Engineer: The target is a WhiB family transcriptional regulator from an unclassified Nocardia.

Target sequence: MSGPKRPACNAPGVNPELWDAEGDKRAEFAAKEICVTRCEIRLECGTEAVRRSERRGIHAGYNLGRARERKQLRAYVGIDHLPSTAETTTAKPTRTVTCPCGREFLTRSPHAIRCQPCIRDLVDAAPVAAHLSKLRAEFGWTYPKFSDRTGISLAVLKSIPNREFIQRARADRLLDLPLAAAS

Starting binder: SREEKFKRELKEFLKEAEDLYKEFEEFKNFFEYFWDEKEIEEFFLKEFELLFKEFLKNLFEDDD

Predicted structure:
């Protein structure tokens, strides 16, 4: 139909920061309207966002920080259900991949480019485990007190020493606990 | 009481398990094309096993 297509988010006079303004409802609305009404490559943009496993920002008129909108994007681009059957029973070779977040990971998936912790927005648990251990040993904290102050369940808290990864939101709340006696 | 502790621990575990299951379904459906399904399952199963193990320990130990 047309020659080379341009993304509307890069058009003259458009503020590209609108597409990264998570939590700003006006910016989100404006970006979505531009994607839906003005972008000639909306489908291509959305397809690429799905392929890149994007979980943040506005892509093709969808806020990918929301699970429902990630599902809607997949439906829009026609990738809402691909063959779920693994290839034959023959094991695929394991390969080492470097995630954009810097982690190296092993996978049998030929198309994986981001590690699963990065996609789930997980962080290393070891610093959190050390912080909690110090609070318990030196400042008298207990697991019930951690739970009261953070809203994190006892099962999750007690599992932290055995975890490789923990959700960023949980890590942030726990690391914010002061190195002082519990009040 | 032991009954109140059991109900609280069970309620917390069931909530965490439900949240993990919802995340698994979202993750599987969104990234299925790019990741081997068994690798997705293994990653989430490891976390569930940790939660379940800690739930069982909590039932038989004092909170600390």
């Amino acid at each position: 139909m047309s020659g080379p297509k341009r993304p509307a988010c890069n058009a003259p006079g458009v503020n590209p920061e609108l597409w990264d303004a998570e939590g700003d409802k006006r910016a989100e609305f404006a970006a979505k309207e531009i994607c839906v009404t003005r972008c000639e490559i909306r489908l291509e943009c959305g397809t690429e966002a799905v392929r890149r496993s994007e979980r943040r920002g506005i892509h093709a008129g969808y806020n990918l920080g929301r699970a429902r909108e990630r599902k809607q994007l997949r439906a829009y681009v026609g990738i809402d259900h691909l063959p779920s059957t693994a290839e034959t029973t023959t094991a695929k070779p394991t390969r080492t991949v470097t995630c954009p977040c810097g982690r190296e990971f092993l996978t049998r998936s030929p198309h994986a480019i981001r590690c699963q912790p990065c996609i789930r927005d997980l962080v290393d648990a070891a610093p959190v485990a050390a912080h909690l251990s110090k609070l318990r040993a030196e400042f008298g904290w207990t697991y019930p007190k951690f739970s009261d102050r953070t809203g994190i369940s006892l099962a999750v808290l007690k599992s932290i020493p055995n975890r490789e990864f923990i959700q960023r939101a949980r890590a942030d709340r726990l690391l914010d606990l002061p190195l002082a006696a519990a009040s | 009481s032991r009954e109140e502790k059991f109900k609280r621990e069970l309620k917390e575990f069931l909530k965490e398990a439900e949240d993990l299951y919802k995340e698994f379904e979202e993750f599987k459906n969104f990234f299925e094309y790019f990741w081997d399904e068994k690798e997705i399952e293994e990653f989430f199963l490891k976390e569930f096993e940790l939660l379940f193990k800690e739930f069982l320990k909590n039932l038989f130990e004092d909170d600390d």

None of these binders was made or assayed; structures and binding effects alike are predictions.

What does changing the binder's phenylalanine 27 to glutamate, glutamate 32 to aspartate and glutamate 54 to glutamine do to the strength of the complex?

Analyst: Nothing notable is predicted. Position 27 trades packing against target Gln116, Ile119 and Arg120 for salt bridges to Arg55 and Arg70. Asp32 gains hydrogen bonds to the target, and Gln54 keeps the same neighbours. Gains may offset losses. The starting design remains the running best.

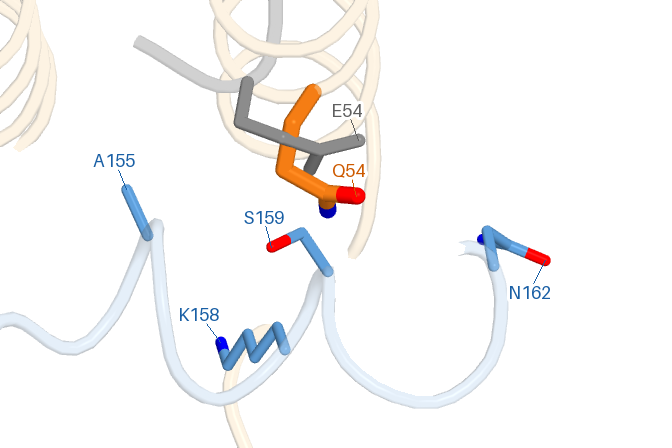
Glutamate 54 to glutamine near target Lys158 and Ser159, with the old side chain gray, the new orange and target residues blue. In every panel, a dashed line is a polar contact in that particular model; the text goes by what most predictions agree on, which may be fewer bonds.

Engineer: True or false: compared with the running best, glutamate 47 to arginine changes binding very little.

Analyst: False; predicted binding deteriorates sharply. Glu47 formed salt bridges with target Arg120 and Arg163, and the variant has no reliable placement. A positive charge between those arginines is probably repelled.

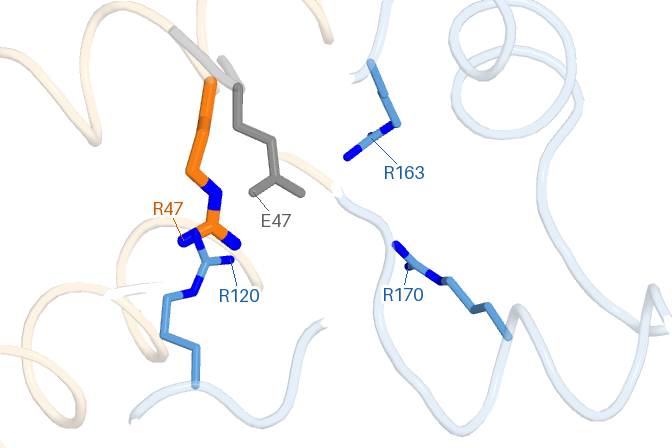
Glutamate 47 to arginine, overlaid on the earlier pose beside target Arg120 and Arg163.

Engineer: Which direction does affinity move with glutamate 16 to alanine, glutamate 54 to arginine and aspartate 64 to glutamate?

Analyst: Steeply downward in the prediction, leaving the pose uncertain. Alanine cannot keep Glu16's bonds to target Ser153 and Arg170, and Arg54 would put positive charge beside target Lys158. Either could hurt. The binder's Asp64 hardly made contact.

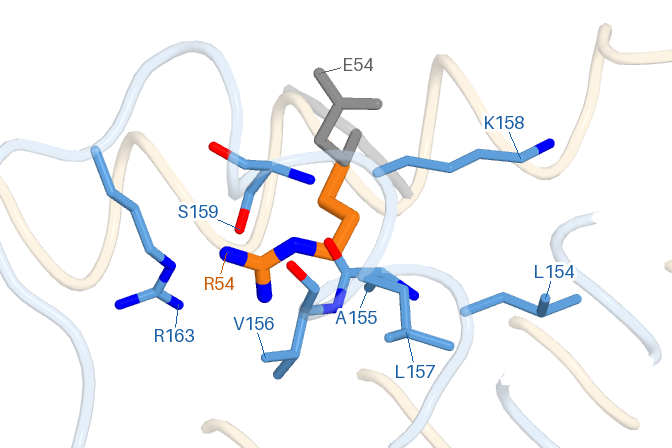
Glutamate 54 to arginine, overlaid on the earlier pose near target Lys158 and Ser159.

Engineer: Is the phenylalanine 34 to tyrosine variant a stronger binder?

Analyst: Yes, it is predicted to be stronger, and becomes the running best. The ring leaves target Val50 and Arg51, keeps His111 and gains Ile113, while its backbone hydrogen-bonds to target Ala112. Better seating may explain the gain, since the new hydroxyl has no evident partner.

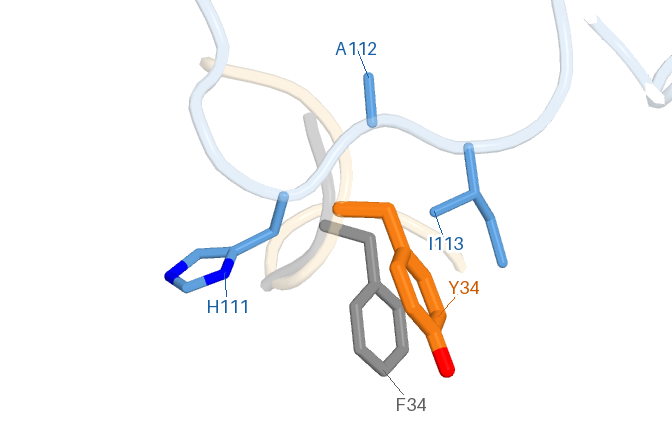
Phenylalanine 34 to tyrosine in the new pose, beside target His111, Ala112 and Ile113.

Engineer: How should a variant with phenylalanine 24 to tyrosine, glutamate 37 to lysine and glutamate 39 to glutamine rank against the running best?

Analyst: Below it in predicted binding. Glu39 hydrogen-bonded to target Thr107, Arg108 and Ser109, whereas Gln39 only grazes target Gln116 in a shifted pose. Losing that network is the likeliest cause, as the other two positions make no lasting contact.

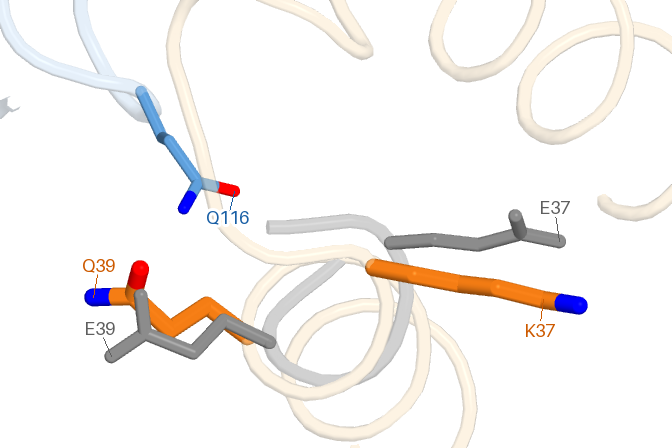
Glutamate 39 to glutamine and glutamate 37 to lysine in the new pose, with target Gln116.

Engineer: True or false: with phenylalanine 24 to histidine, phenylalanine 27 to tyrosine and glutamate 39 to valine, the binder no longer binds as well as the running best.

Analyst: True; it is predicted to bind far less well, with no dependable pose. Valine cannot make Glu39's side-chain hydrogen bonds, and a hydroxyl at binder position 27 might fit poorly against target Ile119. Their effects cannot be separated here.

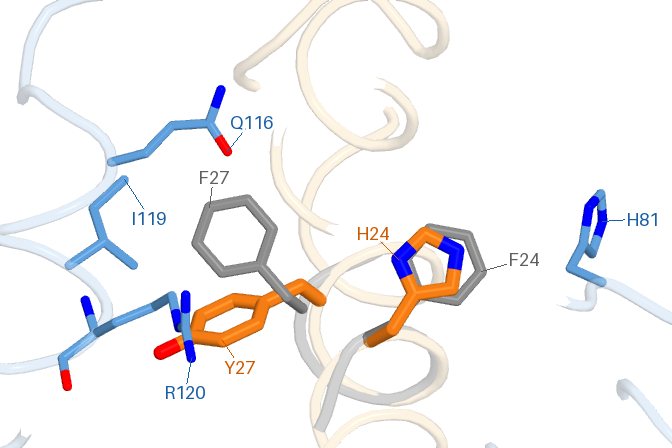
Phenylalanine 27 to tyrosine and phenylalanine 24 to histidine, overlaid on the earlier pose with target Gln116, Ile119 and Arg120.

Engineer: What do glutamate 9 to aspartate, phenylalanine 30 to glutamate and phenylalanine 31 to tyrosine do to the complex?

Analyst: They are predicted to strengthen it, and all three carry forward. Phe30 lay against target Ala67 and Arg70; Glu30 forms salt bridges with target Arg55 and Arg70. Tyr31 retains the contact with target Ile119, adds Ser53 and hydrogen-bonds to Arg55. Asp9 makes no steady contact. This basic patch seems to welcome polar partners.

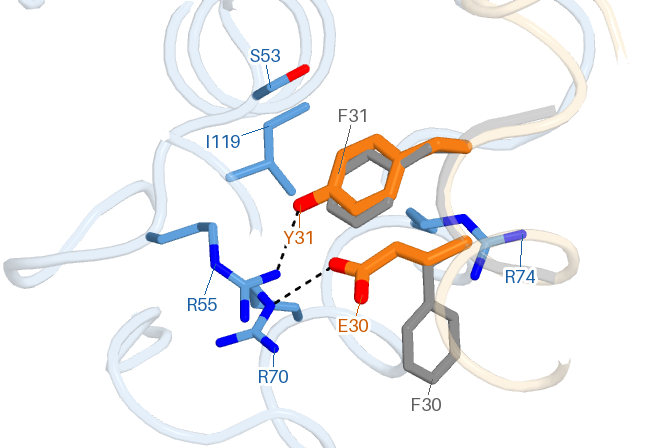
Phenylalanine 30 to glutamate and phenylalanine 31 to tyrosine in the new pose, with target Arg55, Arg70 and Ile119.

Engineer: True or false: tryptophan 35 to phenylalanine, aspartate 36 to proline and asparagine 58 to serine change binding very little.

Analyst: False; modelled binding improves, giving a new running best. In a shifted pose, the smaller Phe35 keeps target Phe105 and Gln116 and reaches Ile119, but loses the hydrogen bond to Arg114. Position 36 swaps a hydrogen bond to target Ser109 for packing against Leu106, and position 58 lets go of target Lys158. Proline may stiffen the binder's loop, though no substitution earns sole credit.

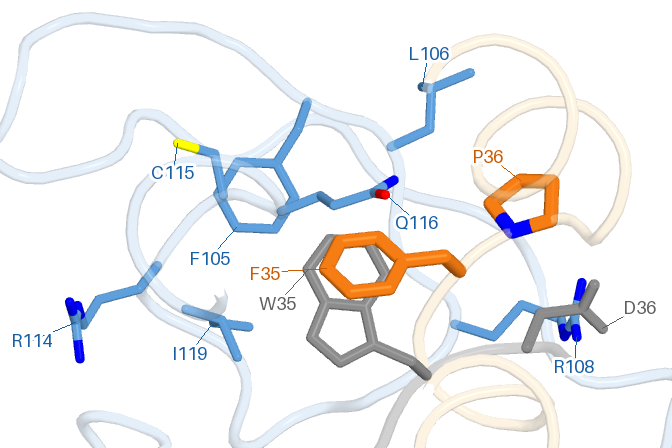
Tryptophan 35 to phenylalanine and aspartate 36 to proline, with target Phe105, Leu106 and Gln116.

Engineer: Which way does affinity move with phenylalanine 27 to tryptophan, glutamate 39 to aspartate and glutamate 47 to alanine?

Analyst: Far downward, as computed, and no trustworthy pose emerges. Alanine removes the salt bridge to target Arg120, and tryptophan may crowd target Gln116 and Ile119. The binder's Glu39 was only lightly engaged going into this round.

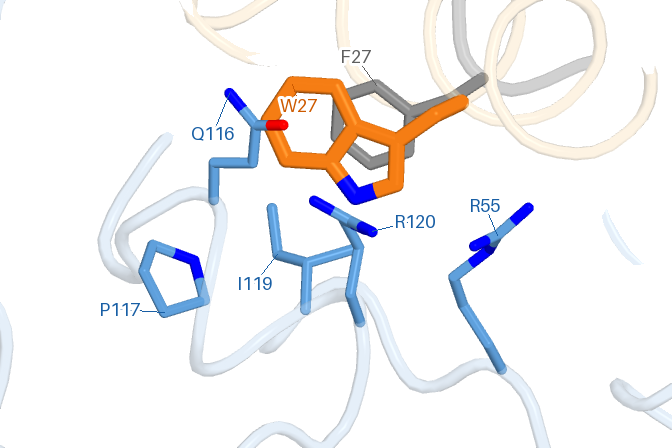
Phenylalanine 27 to tryptophan, overlaid on the earlier pose beside target Gln116, Ile119 and Arg120.

Engineer: Does glutamate 47 to aspartate make a stronger binder?

Analyst: No, it is expected to bind about as well, and is not kept. Asp47 preserves the salt bridge to target Arg120 and adds one to Arg163. Charge appears to matter more here than length.

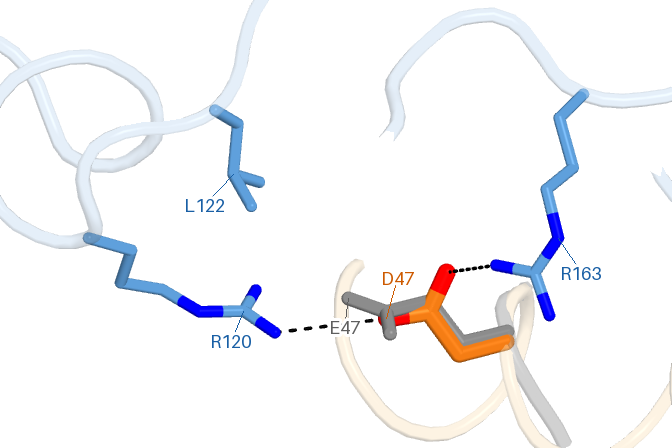
Glutamate 47 to aspartate, with target Arg120 and Arg163.

Engineer: Where do tyrosine 31 to aspartate, phenylalanine 44 to tryptophan and leucine 50 to glutamine place the binder against the running best?

Analyst: Far below it in predicted binding. Asp31 gains a salt bridge to target Arg55 but gives up packing against Ile119. Position 44 loses target Arg120, and position 50 keeps target Arg163 but loses Asn162. The new charge pair apparently cannot repay the lost packing.

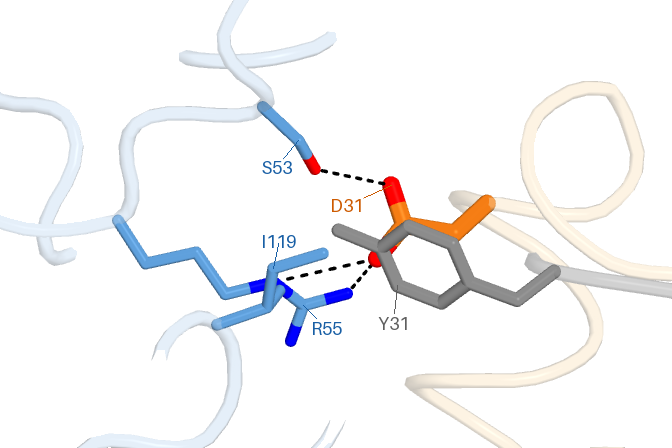
Tyrosine 31 to aspartate, with target Ser53, Arg55 and Ile119.

Engineer: True or false: with tyrosine 33 to glutamine, leucine 50 to glycine and leucine 51 to tryptophan, binding falls short of the running best.

Analyst: True; predicted binding is much weaker and the placement unresolved. Tyr33 rested on target Leu82 and Pro83, Leu50 on target Asn162 and Arg163, and Leu51 on target Ala155 and Val156. Glycine removes packing and may loosen the helix, while tryptophan may be too bulky.

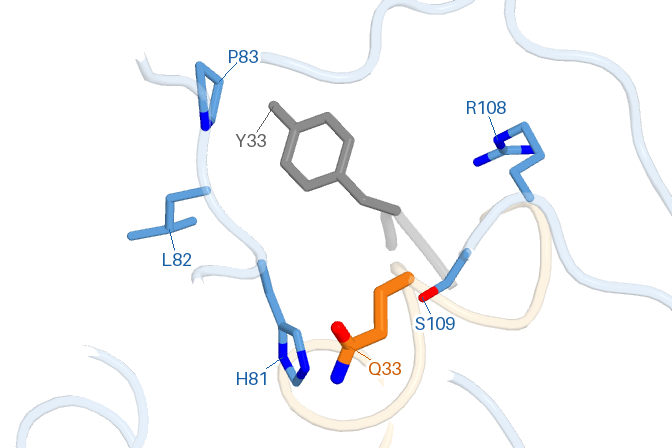
Tyrosine 33 to glutamine, overlaid on the earlier pose near target Leu82 and Pro83.

Engineer: What does glutamate 42 to lysine do to the strength of the complex?

Analyst: Nothing notable in the prediction, so the running best stands. Neither side chain holds onto the target, which probably explains why this charge reversal is tolerated.

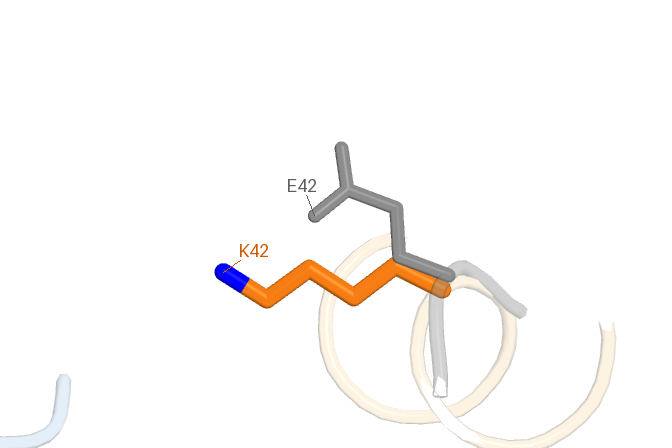
Glutamate 42 to lysine, with no target residue near enough to draw.

Engineer: True or false: tyrosine 31 to asparagine, glutamate 32 to alanine and glutamate 61 to alanine change binding very little.

Analyst: True, as modelled, and none is kept. Asn31 replaces packing with a hydrogen bond to target Ser53. Position 32 still bonds through its backbone, switching from target Arg108 to Thr85. Glu61's salt bridge to target Lys158 disappears, seemingly affordable in this combination.

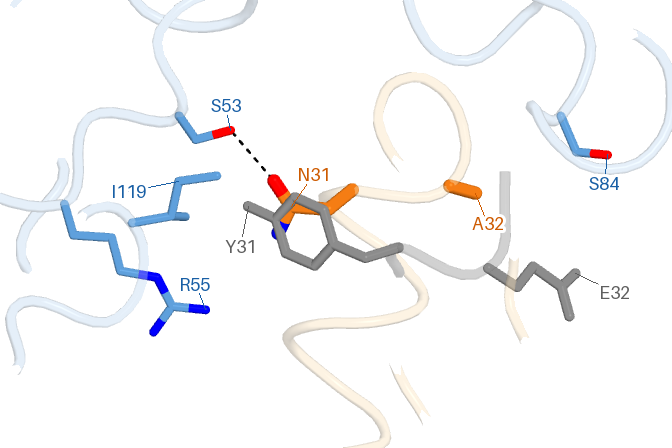
Tyrosine 31 to asparagine and glutamate 32 to alanine, with target Ser53, Ser84 and Ile119.

Engineer: Which direction does affinity take with glutamate 12 to leucine, glutamate 16 to arginine and leucine 50 to serine?

Analyst: Sharply downward by prediction, without a credible pose. Leucine cannot reproduce Glu12's hydrogen bonds to the target backbone at Leu154 and Ala155. Arg16 would face target Arg170, plausibly turning attraction into repulsion, and serine offers less packing surface than Leu50.

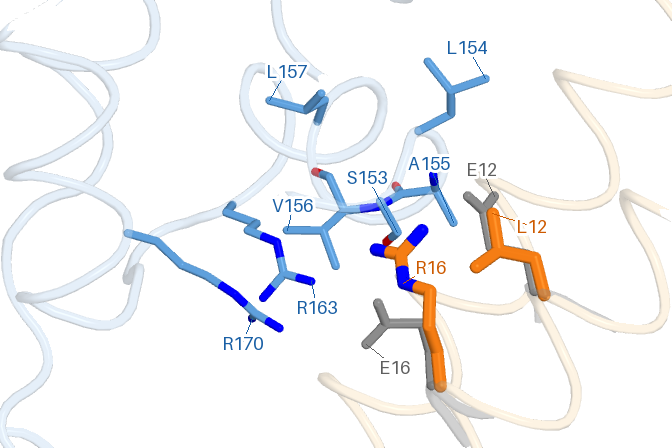
Glutamate 16 to arginine and glutamate 12 to leucine, overlaid on the earlier pose near target Ser153, Leu154 and Arg170.

Engineer: Is the glutamate 54 to threonine variant a stronger binder?

Analyst: Yes, it is computed to be stronger, and becomes the running best. Both side chains lie against target Lys158 and Ser159, so the local contacts do not explain the gain. Changes elsewhere are mixed: binder Arg8 reaches target Leu154, while Glu30 loses target Arg55.

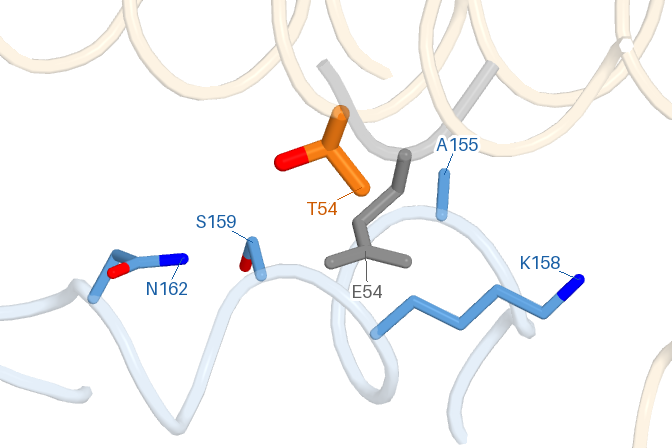
Glutamate 54 to threonine, with target Lys158 and Ser159.

Engineer: How should a variant with glutamate 12 to aspartate, tyrosine 33 to aspartate and phenylalanine 43 to glutamate rank against the running best?

Analyst: Level with it in predicted binding, so it is not adopted. Asp12 loses the hydrogen bonds to the target backbone, Asp33 leaves target Ile79, Leu82 and His111, and Glu43 gives up broad packing around target Pro117 and Leu122. The contacts do not explain why this costs so little.

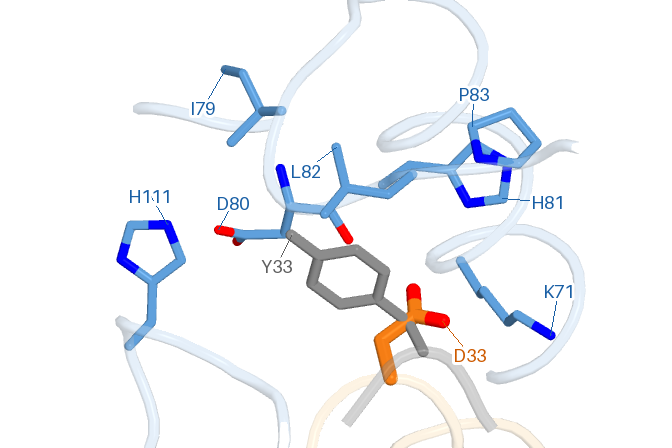
Tyrosine 33 to aspartate, with target Ile79, Leu82 and His111.

Engineer: Which design is best overall?

Analyst: The one carrying Asp9, Glu30, Tyr31, Tyr34, Phe35, Pro36, Thr54 and Ser58. It is predicted to bind far better than the start, with a confidently modelled interface.

Final binder: SREEKFKRDLKEFLKEAEDLYKEFEEFKNEYEYYFPEKEIEEFFLKEFELLFKTFLKSLFEDDD

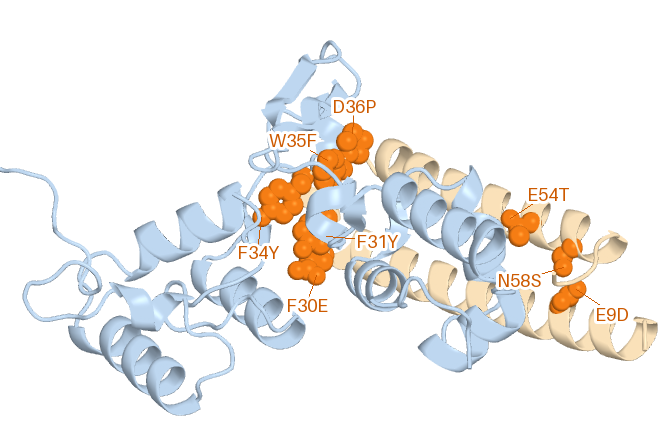
The final complex, with the target pale blue, the binder pale orange and side chains that differ from the start as orange spheres.

Engineer: What does this target want from a binder?

Analyst: The predictions favor acids facing its arginines. The clearest case is binder position 47, where glutamate or aspartate meets target Arg120 and Arg163. Grouped substitutions also support Glu16 facing target Arg170, Glu30 facing target Arg70 and Arg74, and Glu39 hydrogen-bonding around target Thr107.

On the binder, they also favor tyrosine at 34 and threonine at 54, each supported individually, and less certainly Tyr31, a Phe35 and Pro36 loop, and hydrophobic packing from Phe44 and Leu50. Phe27 and Phe43 cover the area around target Arg120, although each can become glutamate in certain combinations without predicted loss.

They argue against arginine at binder position 47. With less certainty, because these substitutions came in groups, they also disfavor removing the acid at 16, enlarging the ring at 27, or making position 50 small or polar.